# Editing an antibody Fv against a Sel1 repeat protein

The target is a Sel1 repeat family protein from Pseudomonadota, or possibly one domain of it. The site is a largely helical surface, with aromatic and aliphatic side chains surrounded by charged ones.

Target sequence: MRYIFAVTIISLLCFSGHARAADMMEQSSIYQANEHYNMGLQYYLGQGVERNYNEAVRHWHISAEEGHMDSQFMLGDMYYHGRGVEKDRRKSYAWFDTAAKQGFAQAGPARDKVVGQMDSLSLGQARLLAKEYFQKYAKP

Starting Fv: VH: QVKLVQSGAEVKKPGASVKVSCKASGYTFTDYDMAWVRQAPGQGLEWIGEIDVEDGETNYAQKFQGRATMTADTSTSTVYMELSSLRSEDTAVYYCARGVFHGFFFDVWGQGTTVTVSS VL: DIQMTQSPSSLSASVGDRVTITCQASQDLSQRLNWYQQKPGKAPKLLIYYSSLLQSGVPSRFSGSGSGTDYTFTISSLQPEDIATYYCQQAFGTTRTFGGGTKVEIK

In silico complex, binder last:
Amino acid sequence: MRYIFAVTIISLLCFSGHARAADMMEQSSIYQANEHYNMGLQYYLGQGVERNYNEAVRHWHISAEEGHMDSQFMLGDMYYHGRGVEKDRRKSYAWFDTAAKQGFAQAGPARDKVVGQMDSLSLGQARLLAKEYFQKYAKP
Amino acid sequence: QVKLVQSGAEVKKPGASVKVSCKASGYTFTDYDMAWVRQAPGQGLEWIGEIDVEDGETNYAQKFQGRATMTADTSTSTVYMELSSLRSEDTAVYYCARGVFHGFFFDVWGQGTTVTVSS
Amino acid sequence: DIQMTQSPSSLSASVGDRVTITCQASQDLSQRLNWYQQKPGKAPKLLIYYSSLLQSGVPSRFSGSGSGTDYTFTISSLQPEDIATYYCQQAFGTTRTFGGGTKVEIK
């Protein structure tokens, strides 16, 4: 946790009149998800660090599992191409579908492209996985 | 050395078509998108569209839908943009630009190709 | 379509001055906003992506900030080589839109 950003959390405390641990943890979680998204981009591009797709995926998993839709889209792309992870069309579909349902404009078309590369059995498995991902990782 | 090298200047009459090429080198061609952006004299940048060079899927700005056609040749690492039914307002410098993550940003640009449309 | 209003359209400043350029979108971009530099007769060059991240090799005097609809690009200490036109570009939707540009000159 970065102490410099504790000031941002203080404005939310004034709103409630009560300090709620859940509200403070939620704001800290949102901030940390954004930091992990940015670190993922830097590792993917090799900017400020040596390029490392495995580190990019690791950071994006942390942020995507907190509901960060841009990270969910990036994971969909990484599983589609097998960058930093073993290629997995079902996981690619599930991450793209989760991002699309959270309103990421390019995720729907990307998901539909993955559909064209799966047989009906694999697509059925992917749709079930996408329901699980949405329930677990979406933060509407 | 990531490089995008474009074909040379073109002079065309109204109603003609122009086809500009963009040859990529120094990276895995199919890992990135390619966009085309133009700039009329004294004007700002205008996005024309993009192509996913791996599968040939394209996305065009509404203004260019039906007039612009983008294609890719993975064997030569070359992208082409053809603009048909040229008008004088199509006079511009045409840039190719490498798109990262479905064209979220353009990290490498070609040198530009001047297209002049005059009668 | 997402409209981008960039201001000012031009400015003149002295070497060492702080320069600020703004870009306003017609809708929330969720930080999907980039900044490019274009020197006369040259292709554009990416400086900043995702609102605030510096492209590799870009001097630290360049910075970006903002969220929602309002974004700011700053040169902390203007240098002679910074004479250029600067463009913002949105990447929120399925299309891309550039701002109108800001021409920066040394007075």
């Amino acid at each position: 946790m970065r102490y410099i950003f504790a000031v941002t959390i203080i404005s939310l405390l004034c709103f409630s009149g009560h300090a709620r641990a859940a509200d403070m943890m939620e704001q800290s979680s949102i901030y940390q998800a954004n930091e992990h998204y940015n670190m993922g981009l830097q590792y993917y591009l090799g900017q400020g660090v040596e390029r490392n797709y495995n580190e990019a995926v690791r950071h994006w998993h942390i942020s995507a599992e907190e509901g960060h839709m841009d990270s969910q889209f990036m994971l969909g792309d990484m599983y589609y191409h097998g960058r930093g992870v073993e290629k997995d069309r079902r996981k690619s579909y599930a991450w793209f579908d989760t991002a699309a349902k959270q309103g990421f404009a390019q995720a729907g078309p990307a998901r539909d492209k993955v559909v064209g590369q799966m047989d009906s059995l694999s697509l059925g498995q992917a749709r079930l996985l996408a329901k699980e991902y949405f329930q677990k990782y979406a933060k509407p | 050395q990531v490089k995008l090298v474009q074909s040379g200047a073109e002079v065309k009459k109204p109603g003609a078509s122009v086809k500009v090429s963009c040859k990529a080198s120094g990276y895995t061609f199919t890992d990135y998108d390619m966009a085309w952006v133009r700039q009329a004299p004294g004007q700002g940048l205008e996005w024309i569209g993009e192509i996913d060079v791996e599968d040939g899927e394209t996305n065009y700005a509404q203004k260019f839908q039906g007039r612009a056609t983008m294609t890719a040749d993975t064997s030569t690492s070359t992208v082409y943009m053809e603009l048909s039914s040229l008008r004088s307002e199509d006079t511009a410098v045409y840039y190719c630009a490498r798109g990262v993550f479905h064209g979220f940003f353009f990290d490498v640009w070609g040198q530009g190709t001047t297209v002049t449309v005059s009668s | 379509d997402i409209q981008m209003t960039q201001s000012p359209s031009s400015l003149s400043a002295s070497v060492g001055d702080r320069v600020t350029i703004t870009c306003q979108a017609s809708q929330d971009l969720s930080q999907r906003l980039n900044w490019y530099q274009q020197k006369p007769g040259k292709a554009p060059k990416l400086l900043i992506y995702y609102s605030s991240l510096l492209q590799s090799g870009v001097p630290s005097r360049f910075s970006g900030s903002g969220s929602g609809t309002d974004y700011t690009f700053t040169i902390s200490s203007l240098q002679p080589e910074d004479i250029a036109t600067y463009y913002c570009q949105q990447a929120f939707g399925t299309t891309r839109t550039f701002g109108g540009g800001t021409k920066v000159e040394i007075k």

Numbering runs sequentially along each chain, not by an antibody scheme. Binder residues are marked VH or VL, and unmarked residues belong to the target. All structures and outcomes are model predictions, which experiments might not bear out.

At the start, CDR-H3 lies against Leu41, Tyr44, Leu45, Trp60, Phe73 and Met74. VH aspartates pair with Arg83 and Lys113, while VL Arg32 pairs with Asp70. Each step edits the best design so far and is compared with it.

## Step 1: VL L53G

VL Leu53, in CDR-L2, rests against Asn38 and Leu41. With glycine there, predicted affinity is lower, and the edit is dropped. The complex cannot be modelled reliably, but glycine presumably leaves this helical patch uncovered and loosens the loop.

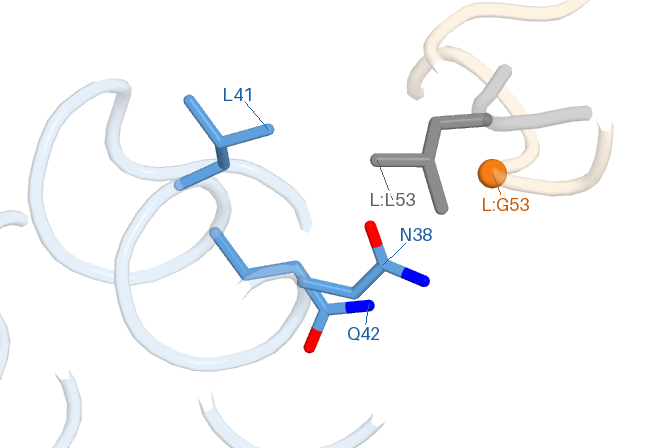
VL L53G beside Asn38, Leu41 and Gln42, with the old side chain gray, the new one orange and target residues blue. Each close-up shows one of several predicted models, with close polar atoms joined by dashes; the text counts only contacts that most of the models share.

## Step 2: VH F105P

VH Phe105, in CDR-H3, contacts Leu45. Proline is inferior by the score, so phenylalanine stays. No dependable pose emerges; proline may both shorten the hydrophobic reach and distort the backbone.

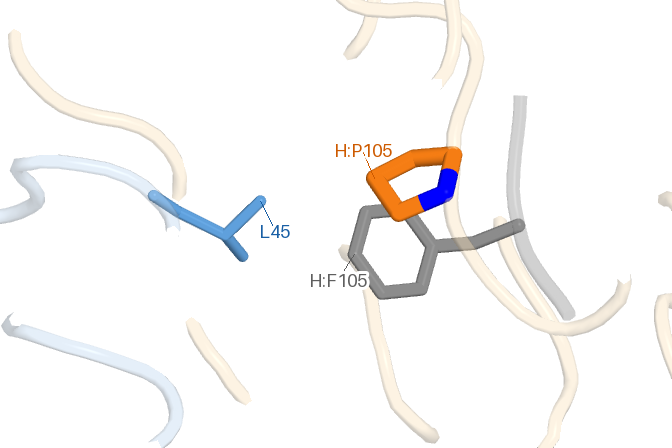
VH F105P near Leu45.

## Step 3: VL F92A

VL Phe92, in CDR-L3, only grazes Ala105. Alanine brings a predicted gain and is carried forward. It too grazes Ala105, but hydrogen bonds appear elsewhere: VH Thr30 to Arg83 through backbone, VH Asp31 to Tyr53, and VH Glu54 to His81. Removing the ring may let the Fv settle differently, though the local contacts do not explain the result.

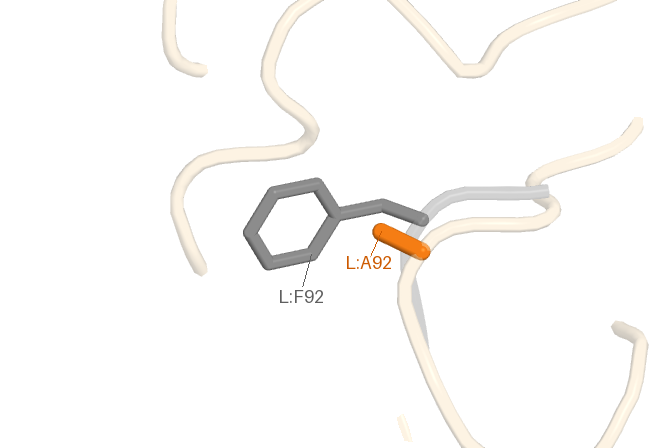
VL F92A, with no target residue near enough to draw.

## Step 4: VH D31S and VL R32G/Y50L

VH Asp31 forms salt bridges with Arg51 and Arg83 and hydrogen-bonds to Tyr53. VL Arg32 pairs with Asp70 and leans on Phe104, while VL Tyr50 contacts Tyr37 and hydrogen-bonds to Asp70. Predicted binding is far weaker, and the set is discarded. The pose is uncertain. Stripping charge pairs from both chains probably matters, but the edits cannot be separated.

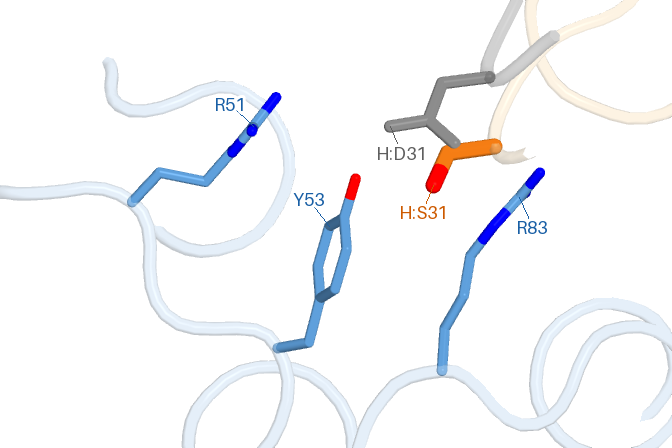
VH D31S with Arg51, Tyr53 and Arg83.

## Step 5: VL R32K/Y50E/A92Q

This step changes both VL partners of Asp70, along with VL Ala92 at the edge of Ala105. Predicted affinity is about the same, and nothing is kept. VL Lys32 preserves the salt bridge and Phe104 contact, and both it and VL Glu50 hydrogen-bond to Tyr37. These bonds may offset placing a glutamate near the like-charged Asp70. VL Gln92 remains peripheral.

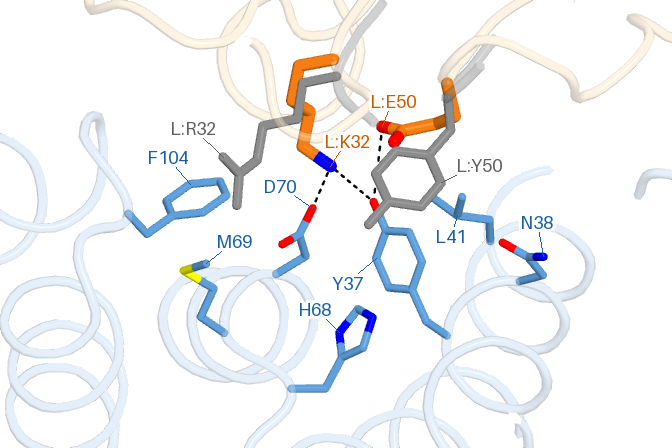
VL Y50E/R32K among Tyr37, Leu41, His68, Asp70 and Phe104.

## Step 6: VL Q55Y

VL Gln55, in CDR-L2, hydrogen-bonds to Gln47 in a target loop. The predicted effect of tyrosine is neutral, so glutamine stays. The ring packs against Gln47, apparently an even trade for the hydrogen bond.

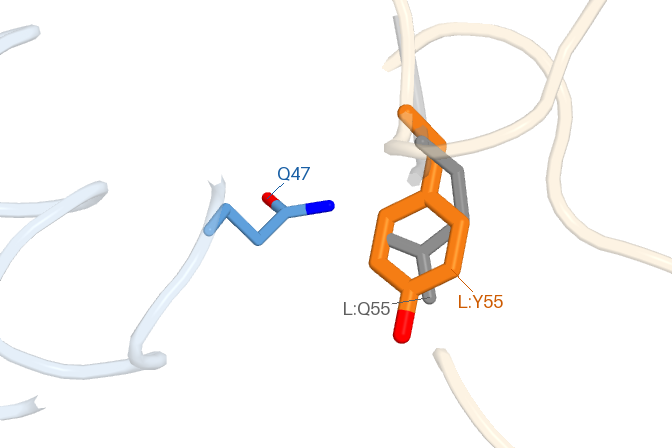
VL Q55Y beside Gln47.

## Step 7: VH E57K and VL Q55Y/T95I

VH Glu57 lies against Lys113, VL Gln55 bonds to Gln47, and VL Thr95 has no lasting target contact. The combination is a predicted loss and is set aside. VH Lys57 and VL Ile95 find no steady partner, and VH Phe104 slips off Phe73 and Met74. Since Q55Y alone is neutral, charge reversal beside Lys113 is a plausible cause, although T95I may contribute.

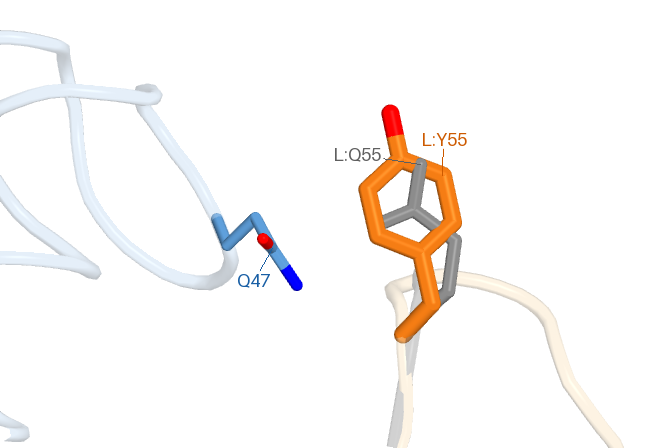
VL Q55Y and its neighbor Gln47.

## Step 8: VH Y32W/D52N

VH Tyr32 hydrogen-bonds to Arg51, and VH Asp52 forms a salt bridge with Lys113. The predicted effect is strongly negative, and both are retained unchanged. There is no trustworthy pose to inspect. Tryptophan adds bulk and lacks the hydroxyl, while asparagine lacks the charge; either could be responsible.

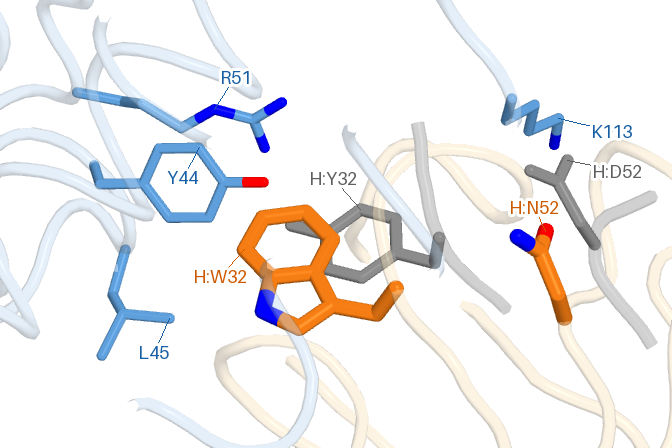
VH Y32W/D52N with Tyr44, Leu45, Arg51 and Lys113.

## Step 9: VL Y50L/T94K

VL Tyr50 spans Tyr37 and Asp70, and VL Thr94 brushes Ala105 and Gln106. Predicted binding is weaker, so the pair is dropped. VL Leu50 contacts Leu41 instead, and VL Lys94 makes no lasting contact. VL Leu53 also leaves Asn38, and VL Arg96 loses a hydrogen bond to Gln106. Leucine's inability to hydrogen-bond to Asp70 may be part of the cost.

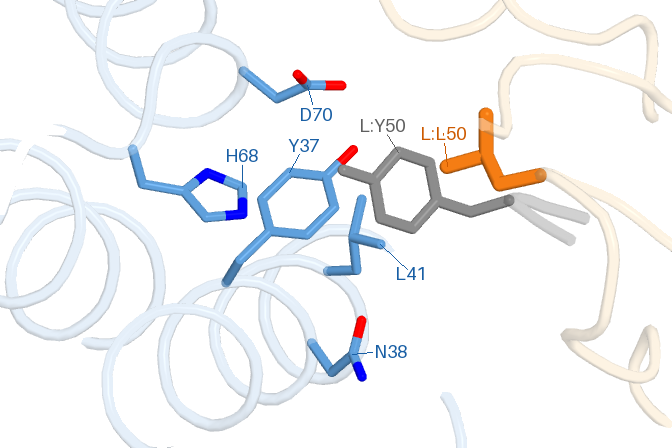
VL Y50L near Tyr37, Asn38, Leu41, His68 and Asp70.

## Step 10: VL S56A

VL Ser56 sits against Gln47. Alanine leaves predicted affinity essentially unchanged and is not adopted. It makes the same contact, suggesting that the hydroxyl adds little.

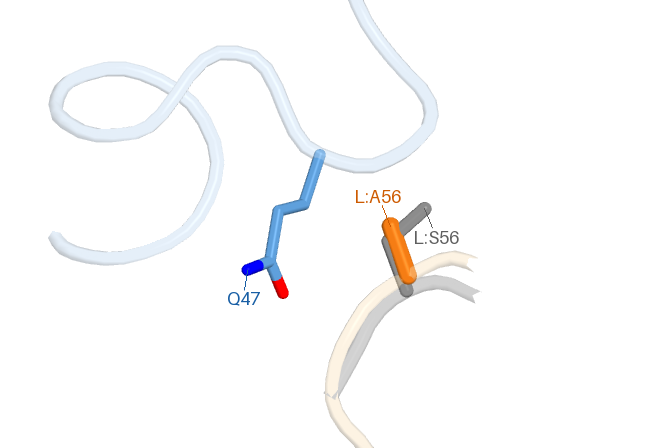
VL S56A next to Gln47.

## Step 11: VH H102Y/F104T

In CDR-H3, VH His102 packs against Phe73 and hydrogen-bonds to Asp77 and, through backbone, Gln106. VH Phe104 contacts the target's Phe73, Met74, Phe104 and Gln106. The pair is inferior by the score and is discarded. VH Tyr102 keeps the packing and reaches Ala110, but lacks the Asp77 hydrogen bond. VH Thr104 merely skims Gln106, and is probably too small and polar for this hydrophobic patch.

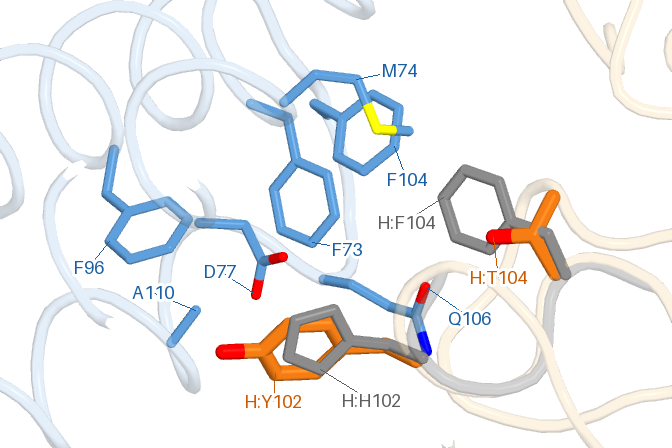
VH H102Y/F104T with the target's Phe73, Met74, Asp77, Phe104, Gln106 and Ala110.

## Step 12: VH H102Y/F104L and VL Q55Y

The same CDR-H3 residues over Phe73 change again, along with VL Gln55, the partner of Gln47. Predicted affinity is higher, and all three edits are carried forward. VH Tyr102 packs against Phe73 and hydrogen-bonds to Asp77 and Lys113, VH Leu104 contacts Met74, and VL Tyr55 rests on Gln47. Leucine plausibly preserves hydrophobic packing that threonine cannot, while leaving room for the tyrosine beside it. No edit can claim the gain alone.

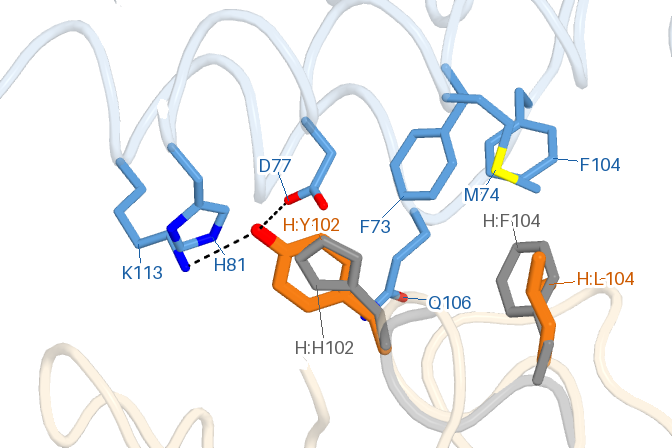
VH H102Y/F104L with the target's Phe73, Met74, Asp77, His81, Phe104, Gln106 and Lys113.

## Step 13: VL Q31K

VL Gln31, in CDR-L1, makes no sustained contact with the target. Lysine gives no clear predicted change and is not kept. It also finds no partner, so the added charge seems to go unused.

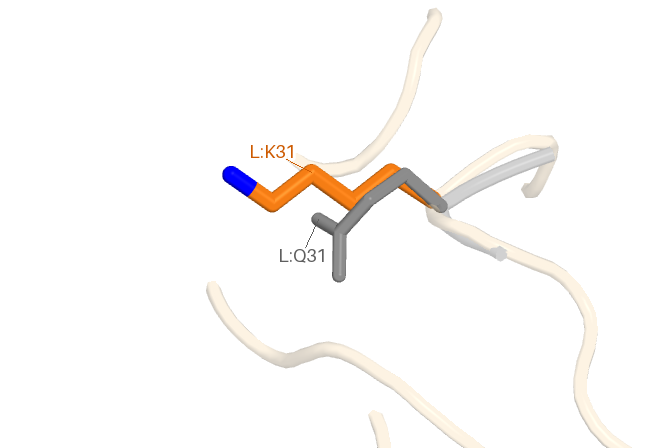
VL Q31K, with no target residue within drawing range.

## Step 14: VH D31G/D55S and VL Y50S

VH Asp31 engages Tyr44, Arg51, Tyr53 and Arg83. VH Asp55 bonds to Tyr80 and Lys113, and VL Tyr50 lies on Tyr37 and Asp70. The result is a predicted loss, and the edits are dropped. VH Gly31 has only a backbone hydrogen bond to Arg83, VH Ser55 disengages, and VL Ser50 hardly reaches Tyr37 and Leu41. VH Glu54 also loses its salt bridge with Arg83. Lost charge pairing and lost packing probably share the cost.

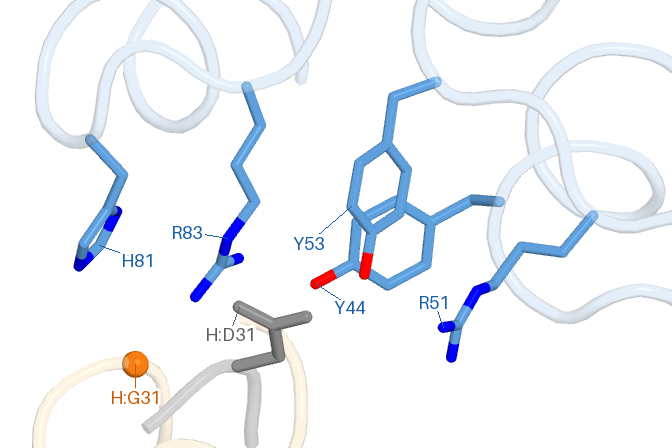
VH D31G with Tyr44, Arg51, Tyr53, His81 and Arg83.

## Step 15: VH L104I and VL Y55H/G93D

VH Leu104 contacts Met74, VL Tyr55 contacts Gln47, and VL Gly93 grazes Ala105 and Gln106. Predicted affinity falls, so none of the edits is kept. VH Ile104 only skims the hydrophobic patch, VL His55 scarcely meets Gln47, and VL Asp93 gains no firm contact. Isoleucine, branched near the backbone like threonine, may fit poorly, though the other edits could matter as much.

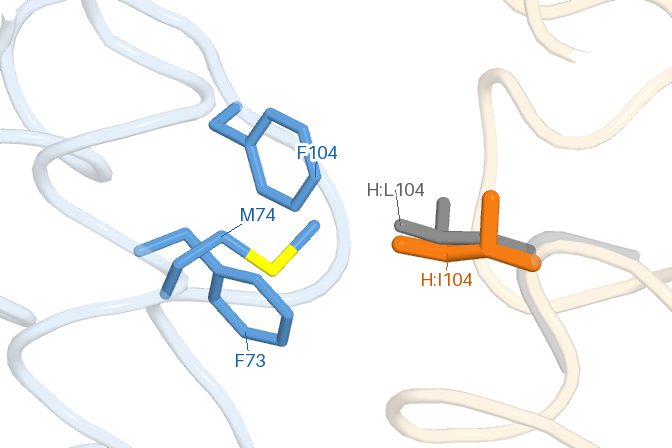
VH L104I near the target's Phe73, Met74 and Phe104.

## Step 16: VL T94L/R96K

In CDR-L3, VL Thr94 rests on Ala105 and VL Arg96 lightly touches Gln106. The predicted effect is positive, and both edits are kept. VL Leu94 packs against Gln106, while VL Lys96 stays marginal. Elsewhere, VH Glu57 gains a salt bridge with Lys113, VH Tyr32 meets Leu45 and VH Phe101 meets Phe73, although VH Asp55 loses its bond to Tyr80. The pair may reseat the Fv more snugly.

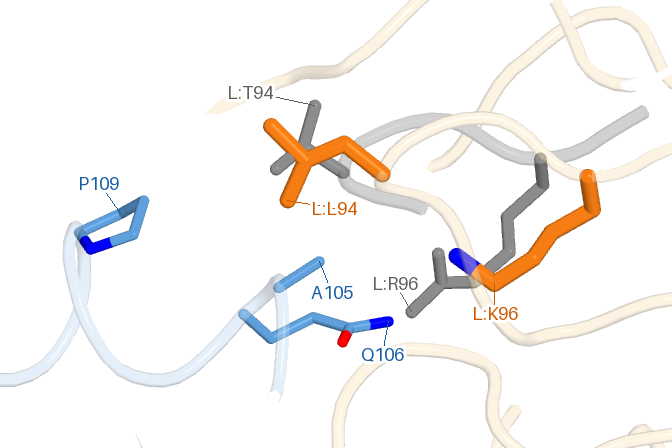
VL T94L/R96K beside Ala105, Gln106 and Pro109.

## The resulting design

The best design overall comes from step 16 and carries VH H102Y/F104L and VL Q55Y/F92A/T94L/R96K. Its predicted binding is far stronger than that of the starting Fv, and its interface is modelled with confidence.

Final Fv: VH: QVKLVQSGAEVKKPGASVKVSCKASGYTFTDYDMAWVRQAPGQGLEWIGEIDVEDGETNYAQKFQGRATMTADTSTSTVYMELSSLRSEDTAVYYCARGVFYGLFFDVWGQGTTVTVSS VL: DIQMTQSPSSLSASVGDRVTITCQASQDLSQRLNWYQQKPGKAPKLLIYYSSLLYSGVPSRFSGSGSGTDYTFTISSLQPEDIATYYCQQAAGLTKTFGGGTKVEIK

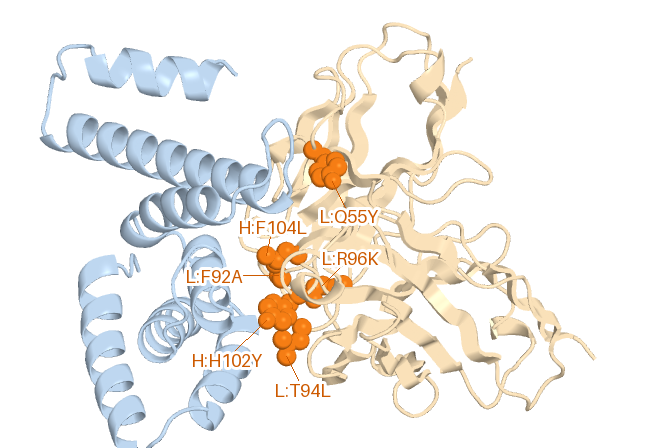
The final complex, with the target pale blue, the binder pale orange and side chains that differ from the start as orange spheres.

## What this target wants

The predictions favor a hydrophobic CDR-H3 at the center. VH Phe101, never edited, sits among Tyr44, Trp60, Phe73 and Met74, and VH Phe105 covers Leu41 and Leu45. VH 102 suits a ring that can lie on Phe73 and hydrogen-bond to Asp77. At VH 104, leucine or phenylalanine appears preferable to threonine or isoleucine.

Around that core, they favor complementary charge: VH Asp31 facing Arg83, acids at VH 52, 55 and 57 around Lys113, and a basic side chain at VL 32 for Asp70. Much of this evidence comes from combined edits.

On the VL side, the favored design has Tyr50 against Tyr37, His68 and Asp70, Leu53 against Tyr37 and Asn38, and Leu94 against Gln106, all three being VL residues. Alanine is preferred to phenylalanine at VL 92, while VL 31, 55 and 56 tolerate the single edits tried. The predictions argue against glycine at VL 53, proline at VH 105, and sets of edits that neutralize or reverse the acids facing Arg83 and Lys113.